Client: The target is an XRE family transcriptional regulator from Pseudomonadota: MTNFGKELRKIRLDLGITLYDMASAIGVSSAMLSSVETGKKPAPAQMVEQLASRYPQVKARYSEFASLADQTKTDVKVRLGSDQKANELAVAFARKFDELSAQDIQDLMAVFKRKP

The starting antibody Fv is: VH: QVQLQQSGPELVKPGASVKISCKASGYTFTDIYINWVKQRPGQGLEWIGRIVLDEGHINYSEKFKGKATLTADKSSSTAYMHLSSLTSVDSAVYFCARRNDTDTPEGEYIYWGQGTSVTVSS VL: DILLTQSPAILSVSPGERVSLSCRASQSVYVFLHWYQQRTNGSPRPLIKYAKTLVSGIPSRFSGSGSGTDFTLNINSVESEDIADYFCQQNDGGELTFGAGTKLELK

This is the structural model for those sequences.
Amino acid sequence: MTNFGKELRKIRLDLGITLYDMASAIGVSSAMLSSVETGKKPAPAQMVEQLASRYPQVKARYSEFASLADQTKTDVKVRLGSDQKANELAVAFARKFDELSAQDIQDLMAVFKRKP
Amino acid sequence: QVQLQQSGPELVKPGASVKISCKASGYTFTDIYINWVKQRPGQGLEWIGRIVLDEGHINYSEKFKGKATLTADKSSSTAYMHLSSLTSVDSAVYFCARRNDTDTPEGEYIYWGQGTSVTVSS
Amino acid sequence: DILLTQSPAILSVSPGERVSLSCRASQSVYVFLHWYQQRTNGSPRPLIKYAKTLVSGIPSRFSGSGSGTDFTLNINSVESEDIADYFCQQNDGGELTFGAGTKLELK
């Protein structure tokens, strides 16, 4: 189960509702919601907004759920600006992503944590 | 077939406490919701609270906080409701009702226990 | 709190009559409205789940309709065994809420 699915399940436990109830409330099939939560399909683009419109618990944590939903995807888009060095970094990152070691990932995350 | 078997009738004096059991029989070992409901003679149904049998998550109706305490024993698939400081208004039939929390695409069934009569008399 | 209002409170019928029982919610509960039958000294028996889905083993003379705030339970030809209390229930927003019920009596 994805982290997205785990957090949705915690909300369901608090509300005493089932996966079927939640899927029905946001207008998707139970099979679709189950597939997203178990990582078989990426979360559809509108799903976090649909959940937030129906569940204040998701709305209050919107950016967190948006991040968790993004983690179900197989790709992300990075907008390339006019800074040629930053663009070179983005392209190198995309080409080398599958080659990063656990240590490489840790070092990169440390750099990002230093940014406010 | 899934069944909920509740403990037998209780006749008690004011100020006493009772503990009602609700045993889920069948082959369910997933997290399930056990809801507790009160029905006074000739009156409607009132929700008391809910416990997730395996995980132990609990929610109470505001009306029943301090009156009811919900617990569960995963190994016996049994939920319990403790009612404290009983008075005549606590005389009622108490039901447990089950819902599954399931990641399956199928809808759930709601099953009810047979009810437990509690009579508070001086 | 969501309030469920049922009407009529009491309905007297003869076998073979068609009846409709109403349940109105104080705010939308979408399709999360369920119907139960309770005979004297009995446990609630599910009839209709999710507004209109007939529970397995329930006779086809029972049907449900509605969504949002207005819901109806229909019995298209009442049988003597249908004499009971009928109530609606919702589970939207973390609490179970029940209607006060409609008593179906023999005329």
């Amino acid at each position: 189960m994805t982290n997205f699915g785990k957090e949705l399940r915690k909300i369901r436990l608090d509300l005493g509702i089932t996966l079927y109830d939640m899927a029905s409330a946001i207008g998707v099939s139970s099979a679709m919601l189950s597939s997203v939560e178990t990582g078989k399909k990426p979360a559809p683009a509108q799903m976090v907004e649909q959940l937030a419109s129906r569940y204040p618990q998701v709305k209050a944590r919107y950016s967190e759920f948006a991040s968790l939903a993004d983690q179900t995807k197989t790709d992300v888009k990075v907008r390339l600006g006019s800074d040629q060095k930053a663009n070179e970094l983005a392209v190198a990152f995309a080409r080398k992503f599958d080659e990063l070691s656990a240590q490489d990932i840790q070092d990169l995350m440390a750099v990002f944590k230093r940014k406010p | 077939q899934v069944q909920l078997q509740q403990s037998g009738p209780e006749l008690v004096k004011p100020g006493a406490s009772v503990k009602i059991s609700c045993k889920a029989s069948g082959y369910t070992f997933t997290d399930i919701y056990i809801n507790w409901v009160k029905q006074r003679p000739g009156q409607g149904l009132e929700w008391i609270g809910r416990i997730v049998l395996d995980e132990g998550h609990i929610n109470y109706s505001e009306k029943f906080k301090g009156k009811a305490t919900l617990t569960a024993d995963k190994s016996s698939s049994t939920a319990y409701m403790h009612l404290s400081s009983l008075t005549s208004v606590d005389s009622a039939v108490y039901f447990c009702a089950r819902r599954n929390d399931t990641d399956t695409p199928e809808g759930e069934y709601i099953y009810w226990g047979q009810g437990t009569s509690v009579t508070v008399s001086s | 709190d969501i309030l469920l209002t049922q009407s009529p409170a009491i309905l007297s019928v003869s076998p073979g009559e068609r009846v409709s029982l109403s349940c109105r919610a104080s705010q939308s509960v979408y399709v999360f409205l369920h119907w139960y039958q309770q005979r004297t000294n009995g446990s609630p028996r599910p009839l209709i789940k999710y507004a209109k889905t007939l529970v397995s083993g329930i006779p086809s003379r029972f049907s449900g309709s509605g969504s949002g705030t207005d819901f109806t339970l229909n019995i298209n030809s009442v049988e003597s065994e249908d004499i009971a209390d009928y109530f609606c229930q919702q589970n939207d927003g973390g609490e179970l809420t029940f209607g006060a019920g409609t008593k179906l009596e023999l005329k």

How does it sit?

Consultant: Every structure and outcome here is a computed prediction, with no experiment behind it. Numbering runs sequentially along each chain. The heavy chain covers the target's Arg9 to Asp21, a stretch of helix and loop, with salt bridges at both ends. Light-chain aromatics lie against the target's Tyr20, Asp21, Ser24, Ala25 and Arg54. Each step is compared with the template, the best design so far.

Client: Heavy Tyr33, in CDR-H1, hydrogen-bonds to the target backbone at Arg12 and Ile17 and rests on Leu13, Gly16 and Ile17. What does Tyr33→Thr do?

Consultant: It scores far below the template, with no reliable pose. Threonine keeps a hydroxyl but is probably too short to reach that backbone or cover the loop.

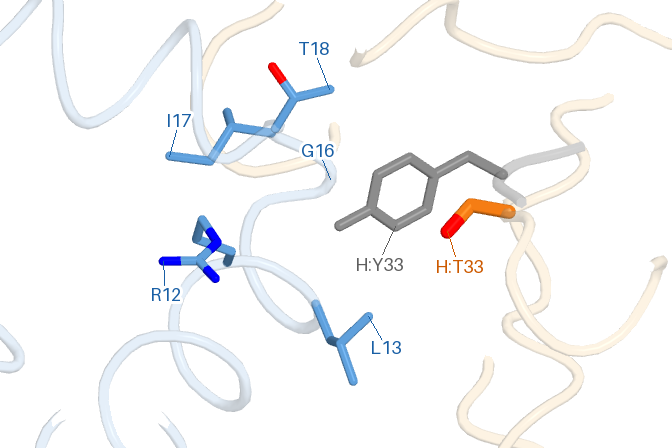
Heavy Tyr33→Thr overlaid on the template's pose, with the old side chain gray, the new one orange, and target Arg12, Leu13, Gly16 and Ile17 blue. These views use one predicted model apiece and draw its polar contacts as dashes; the text follows the consensus of the predictions, so the two can differ.

Client: Heavy Arg50, in CDR-H2, hydrogen-bonds to the backbone of target Asp14 and leans on Gly16. How about Arg50→Met?

Consultant: That falls far below the template, and its placement is uncertain. Methionine is long and flexible but cannot donate the hydrogen bond, which likely matters.

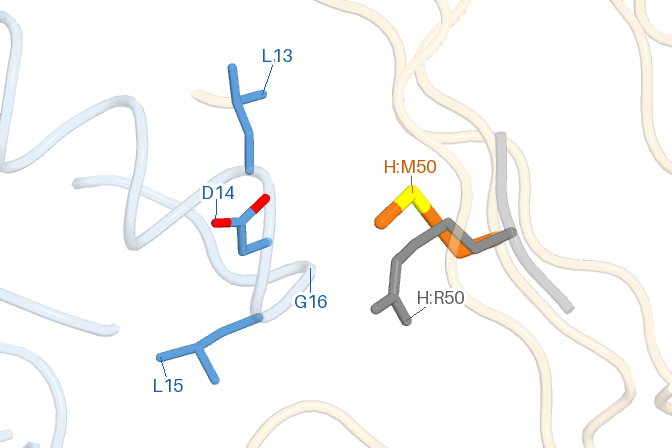
Heavy Arg50→Met beside target Asp14 and Gly16.

Client: In CDR-L1, light Phe32 lies against target Asp21, Ser24 and Ala25. And Phe32→Ile?

Consultant: It scores below the template and has no dependable pose. A flat ring may cover this helix surface better than a branched side chain.

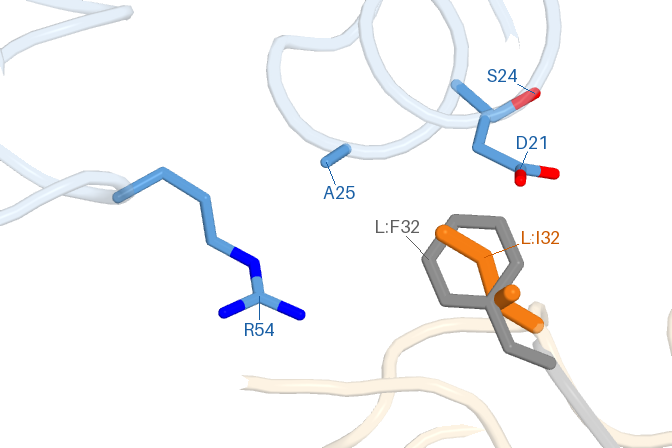
Light Phe32→Ile near target Asp21, Ser24 and Ala25.

Client: Heavy Thr104, in CDR-H3, only grazes target Ser30. What comes of Thr104→Trp?

Consultant: A score far below the template, without a clear pose. So slight a contact doesn't explain it, though the bulky ring might disturb the loop's shape.

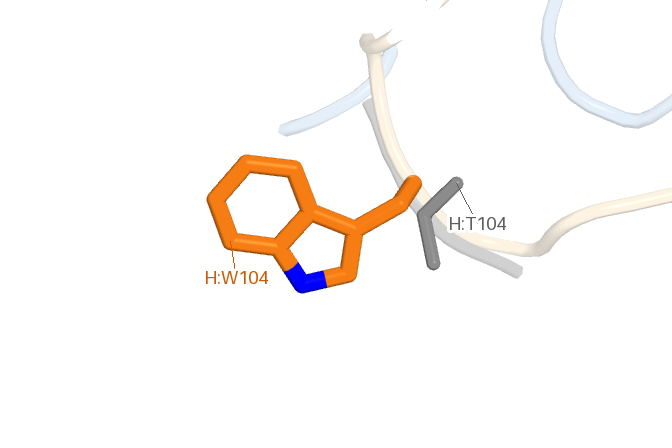
Heavy Thr104→Trp, with no target residue close enough to draw.

Client: What if heavy Arg50→Leu changes the residue that meets target Asp14 and Gly16?

Consultant: The variant lands far below the template, with no settled placement. Hydrophobic contact apparently cannot replace arginine's bond to the backbone.

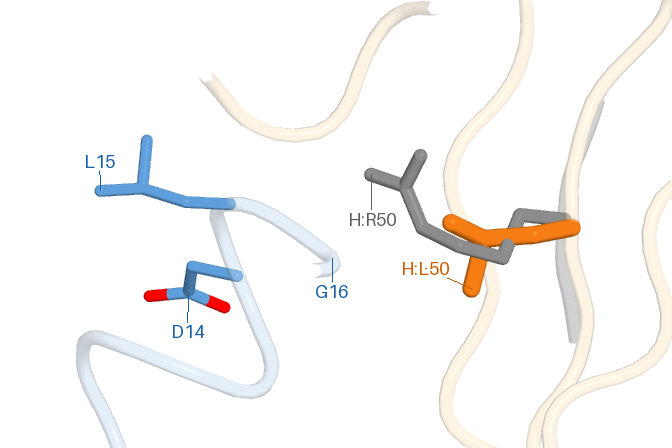
Heavy Arg50→Leu overlaid on the template's pose, near target Asp14 and Gly16.

Client: Take heavy Gly107→Glu + heavy Glu108→Asp + light Asp92→Ser. Gly107 brushes target Tyr20, Glu108 rests on target Thr18, and Asp92 has no consistent partner.

Consultant: Together they score below the template, and the pose is unresolved. The shorter aspartate might miss Thr18, but no single mutation can be blamed.

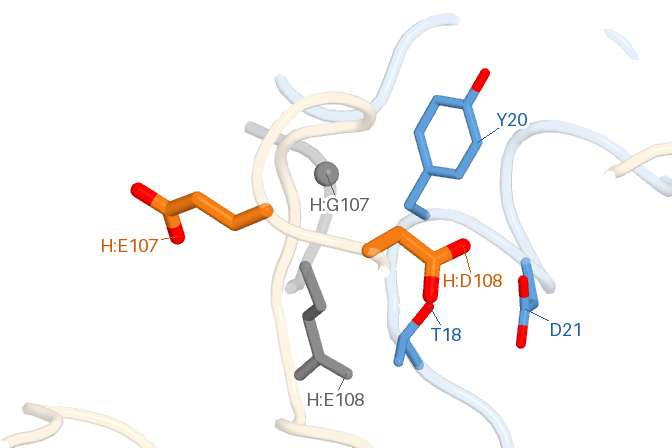
Heavy Gly107→Glu + Glu108→Asp near target Thr18, Tyr20 and Asp21.

Client: And heavy Arg50→Tyr, at that same contact with target Asp14 and Gly16?

Consultant: Far below the template, again with no trustworthy pose. Tyrosine can donate a hydrogen bond, so the three replacements suggest that arginine's charge or geometry also counts.

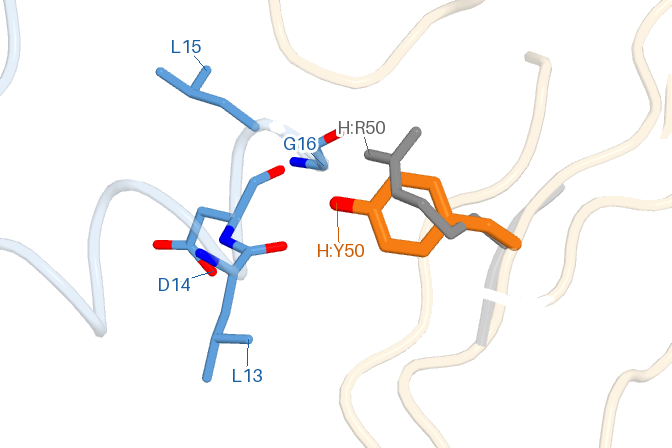
Heavy Arg50→Tyr overlaid on the template's pose, near target Asp14 and Gly16.

Client: Heavy Pro105, in CDR-H3, skims target Tyr20 and Ser30. How does Pro105→Glu fare?

Consultant: It scores above the template and takes its place. Glu105 only skims Tyr20, and heavy Asp103 loses its contact with target Leu19, so the contacts don't explain the gain. Removing proline's backbone constraint may let the loop settle differently.

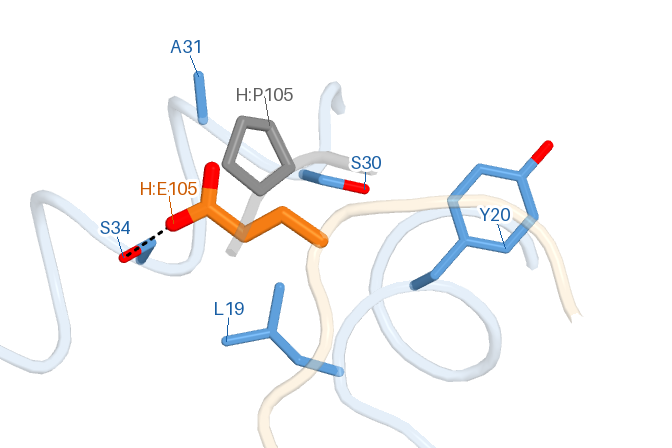
Heavy Pro105→Glu near target Leu19, Tyr20, Ser30 and Ser34.

Client: Heavy Tyr33 still meets the target from Arg12 to Ile17. What about Tyr33→Leu?

Consultant: The score drops far below the template's, with no firm pose. Leucine offers bulk without a hydroxyl. Taken with threonine, that suggests the site needs both tyrosine's ring and its polar tip.

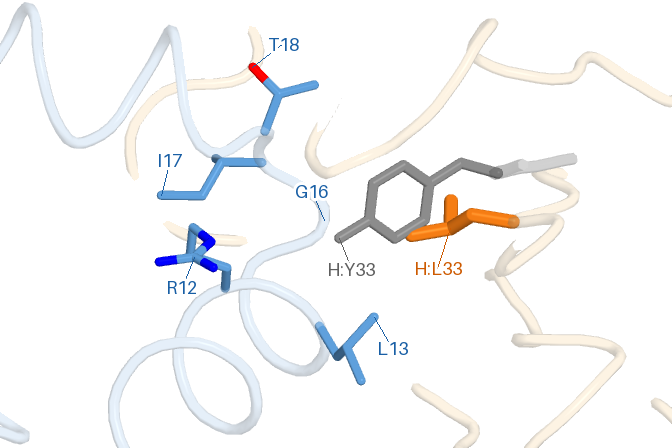
Heavy Tyr33→Leu beside target Arg12, Leu13, Gly16 and Ile17.

Client: In this template, heavy Glu55 of CDR-H2 sits against target Leu13. What does Glu55→Gln give?

Consultant: It scores far below the template and cannot be placed with confidence. The shapes are alike, so packing hardly explains it. The lost charge may have complemented the target's nearby Arg9.

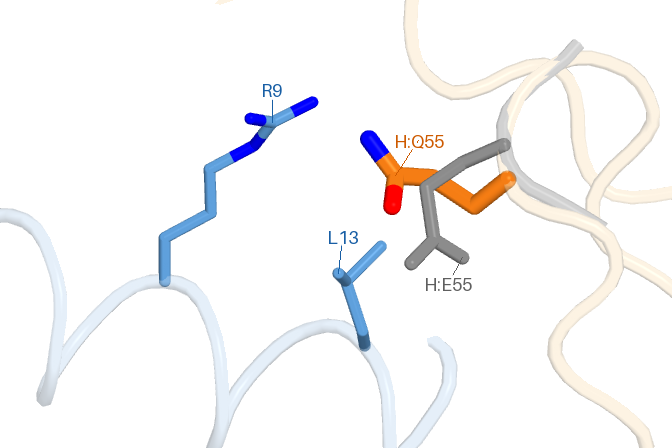
Heavy Glu55→Gln near target Arg9 and Leu13.

Client: Consider heavy Asp31→Glu + light Tyr30→Lys + light Asp92→Glu. Asp31 forms a salt bridge with target Arg9. Tyr30 lies against target Arg54, with which Asp92 now forms a salt bridge.

Consultant: This set comes in far below the template, its pose uncertain. Lysine could repel Arg54, and longer acids could misalign the bridges, but the effects can't be separated.

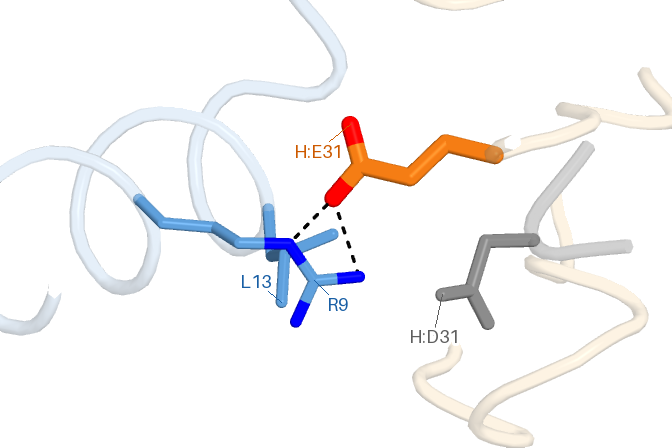
Heavy Asp31→Glu near target Arg9 and Leu13.

Client: Heavy Thr102, in CDR-H3, makes faint contact with target Thr18 and Leu19. And Thr102→Val?

Consultant: That scores above the template and is carried forward. Val102 nestles against the target's Arg9, Arg12 and Leu13, while its backbone hydrogen-bonds to Arg12 and to the backbone of Leu19. Swapping a hydroxyl for a methyl probably suits the leucine and the arginines' hydrocarbon stems, seating the loop more closely.

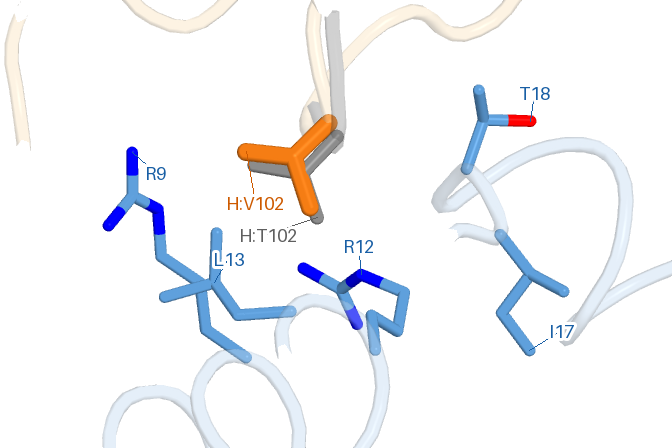
Heavy Thr102→Val among target Arg9, Arg12, Leu13 and Thr18.

Client: What of heavy Asp31→Glu + Tyr33→Leu + Asp103→Gly? Asp31 pairs with target Arg9, Tyr33 grips the Arg12 to Ile17 stretch, and Asp103 now forms salt bridges with Arg9 and Arg12.

Consultant: They score far below the template, with no credible pose. Tyr33→Leu was costly alone and may suffice to explain this, though glycine also cannot keep Asp103's bridges.

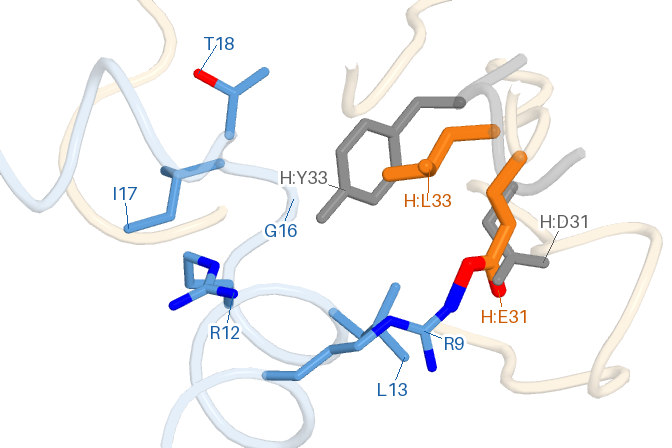
Heavy Asp31→Glu + Tyr33→Leu near target Arg9, Arg12, Leu13 and Ile17.

Client: Take heavy Thr104→Ser + heavy Gly107→Glu + light Asn91→Phe. Thr104 now rests on target Thr18 and bonds backbone to backbone with Tyr20. Gly107 brushes Tyr20, and Asn91 now just grazes Ile17 and Asp21.

Consultant: The combination scores above the template and replaces it. Ser104 keeps the backbone bond but loses the Thr18 packing, Glu107 lies against Tyr20 and hydrogen-bonds to it, and Phe91 remains marginal. Light Tyr30 gains contact with target Ala25. A carboxylate suits tyrosine's hydroxyl, but Gly107→Glu also appeared in a lower-scoring step, and no mutation here can take sole credit.

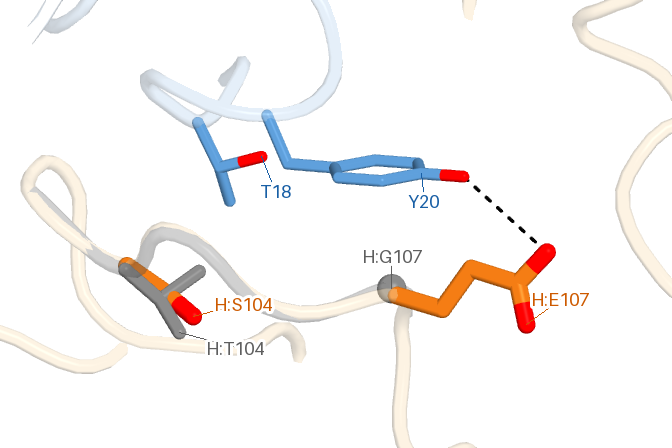
Heavy Thr104→Ser + Gly107→Glu beside target Thr18 and Tyr20.

Client: Which design is best overall?

Consultant: That template, carrying heavy Thr102→Val + Thr104→Ser + Pro105→Glu + Gly107→Glu + light Asn91→Phe. It scores far above the start, with a confidently predicted interface in which heavy Glu105 now reaches target Ser30 and Ser34.

Its sequence is: VH: QVQLQQSGPELVKPGASVKISCKASGYTFTDIYINWVKQRPGQGLEWIGRIVLDEGHINYSEKFKGKATLTADKSSSTAYMHLSSLTSVDSAVYFCARRNDVDSEEEEYIYWGQGTSVTVSS VL: DILLTQSPAILSVSPGERVSLSCRASQSVYVFLHWYQQRTNGSPRPLIKYAKTLVSGIPSRFSGSGSGTDFTLNINSVESEDIADYFCQQFDGGELTFGAGTKLELK

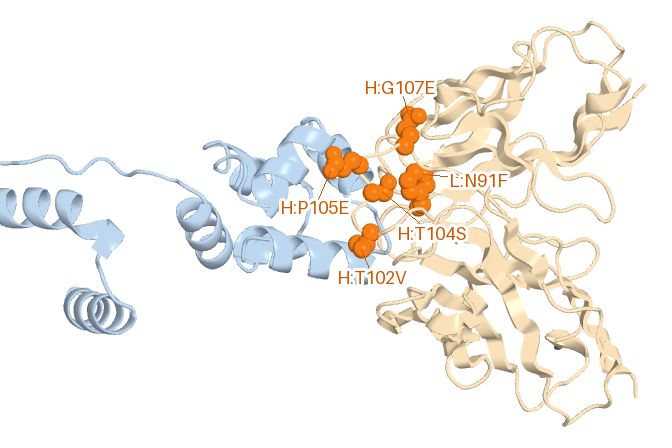
The final complex, with the target pale blue, the binder pale orange and the side chains that differ from the start as orange spheres.

Client: So what does this target want?

Consultant: The predictions favor tyrosine at heavy 33 and arginine at heavy 50, reaching the target's backbone from Arg12 to Ile17. They favor acids near its Arg9 and Arg12, at heavy 31, 55 and 103, though only 55 is changed alone. Target Asp21 is met by heavy Arg99 and light Tyr50, and target Arg54 by light Asp92, while light 32 prefers a ring to isoleucine.

The gains center on CDR-H3: a small hydrophobe at heavy 102, glutamate over proline at 105 and, less certainly, serine at 104 and glutamate at 107, with the loop's backbone bonding to target Leu19 and Tyr20. The predictions disfavor replacing heavy Tyr33 or Arg50, neutralizing heavy Glu55, and putting tryptophan's bulk at heavy 104.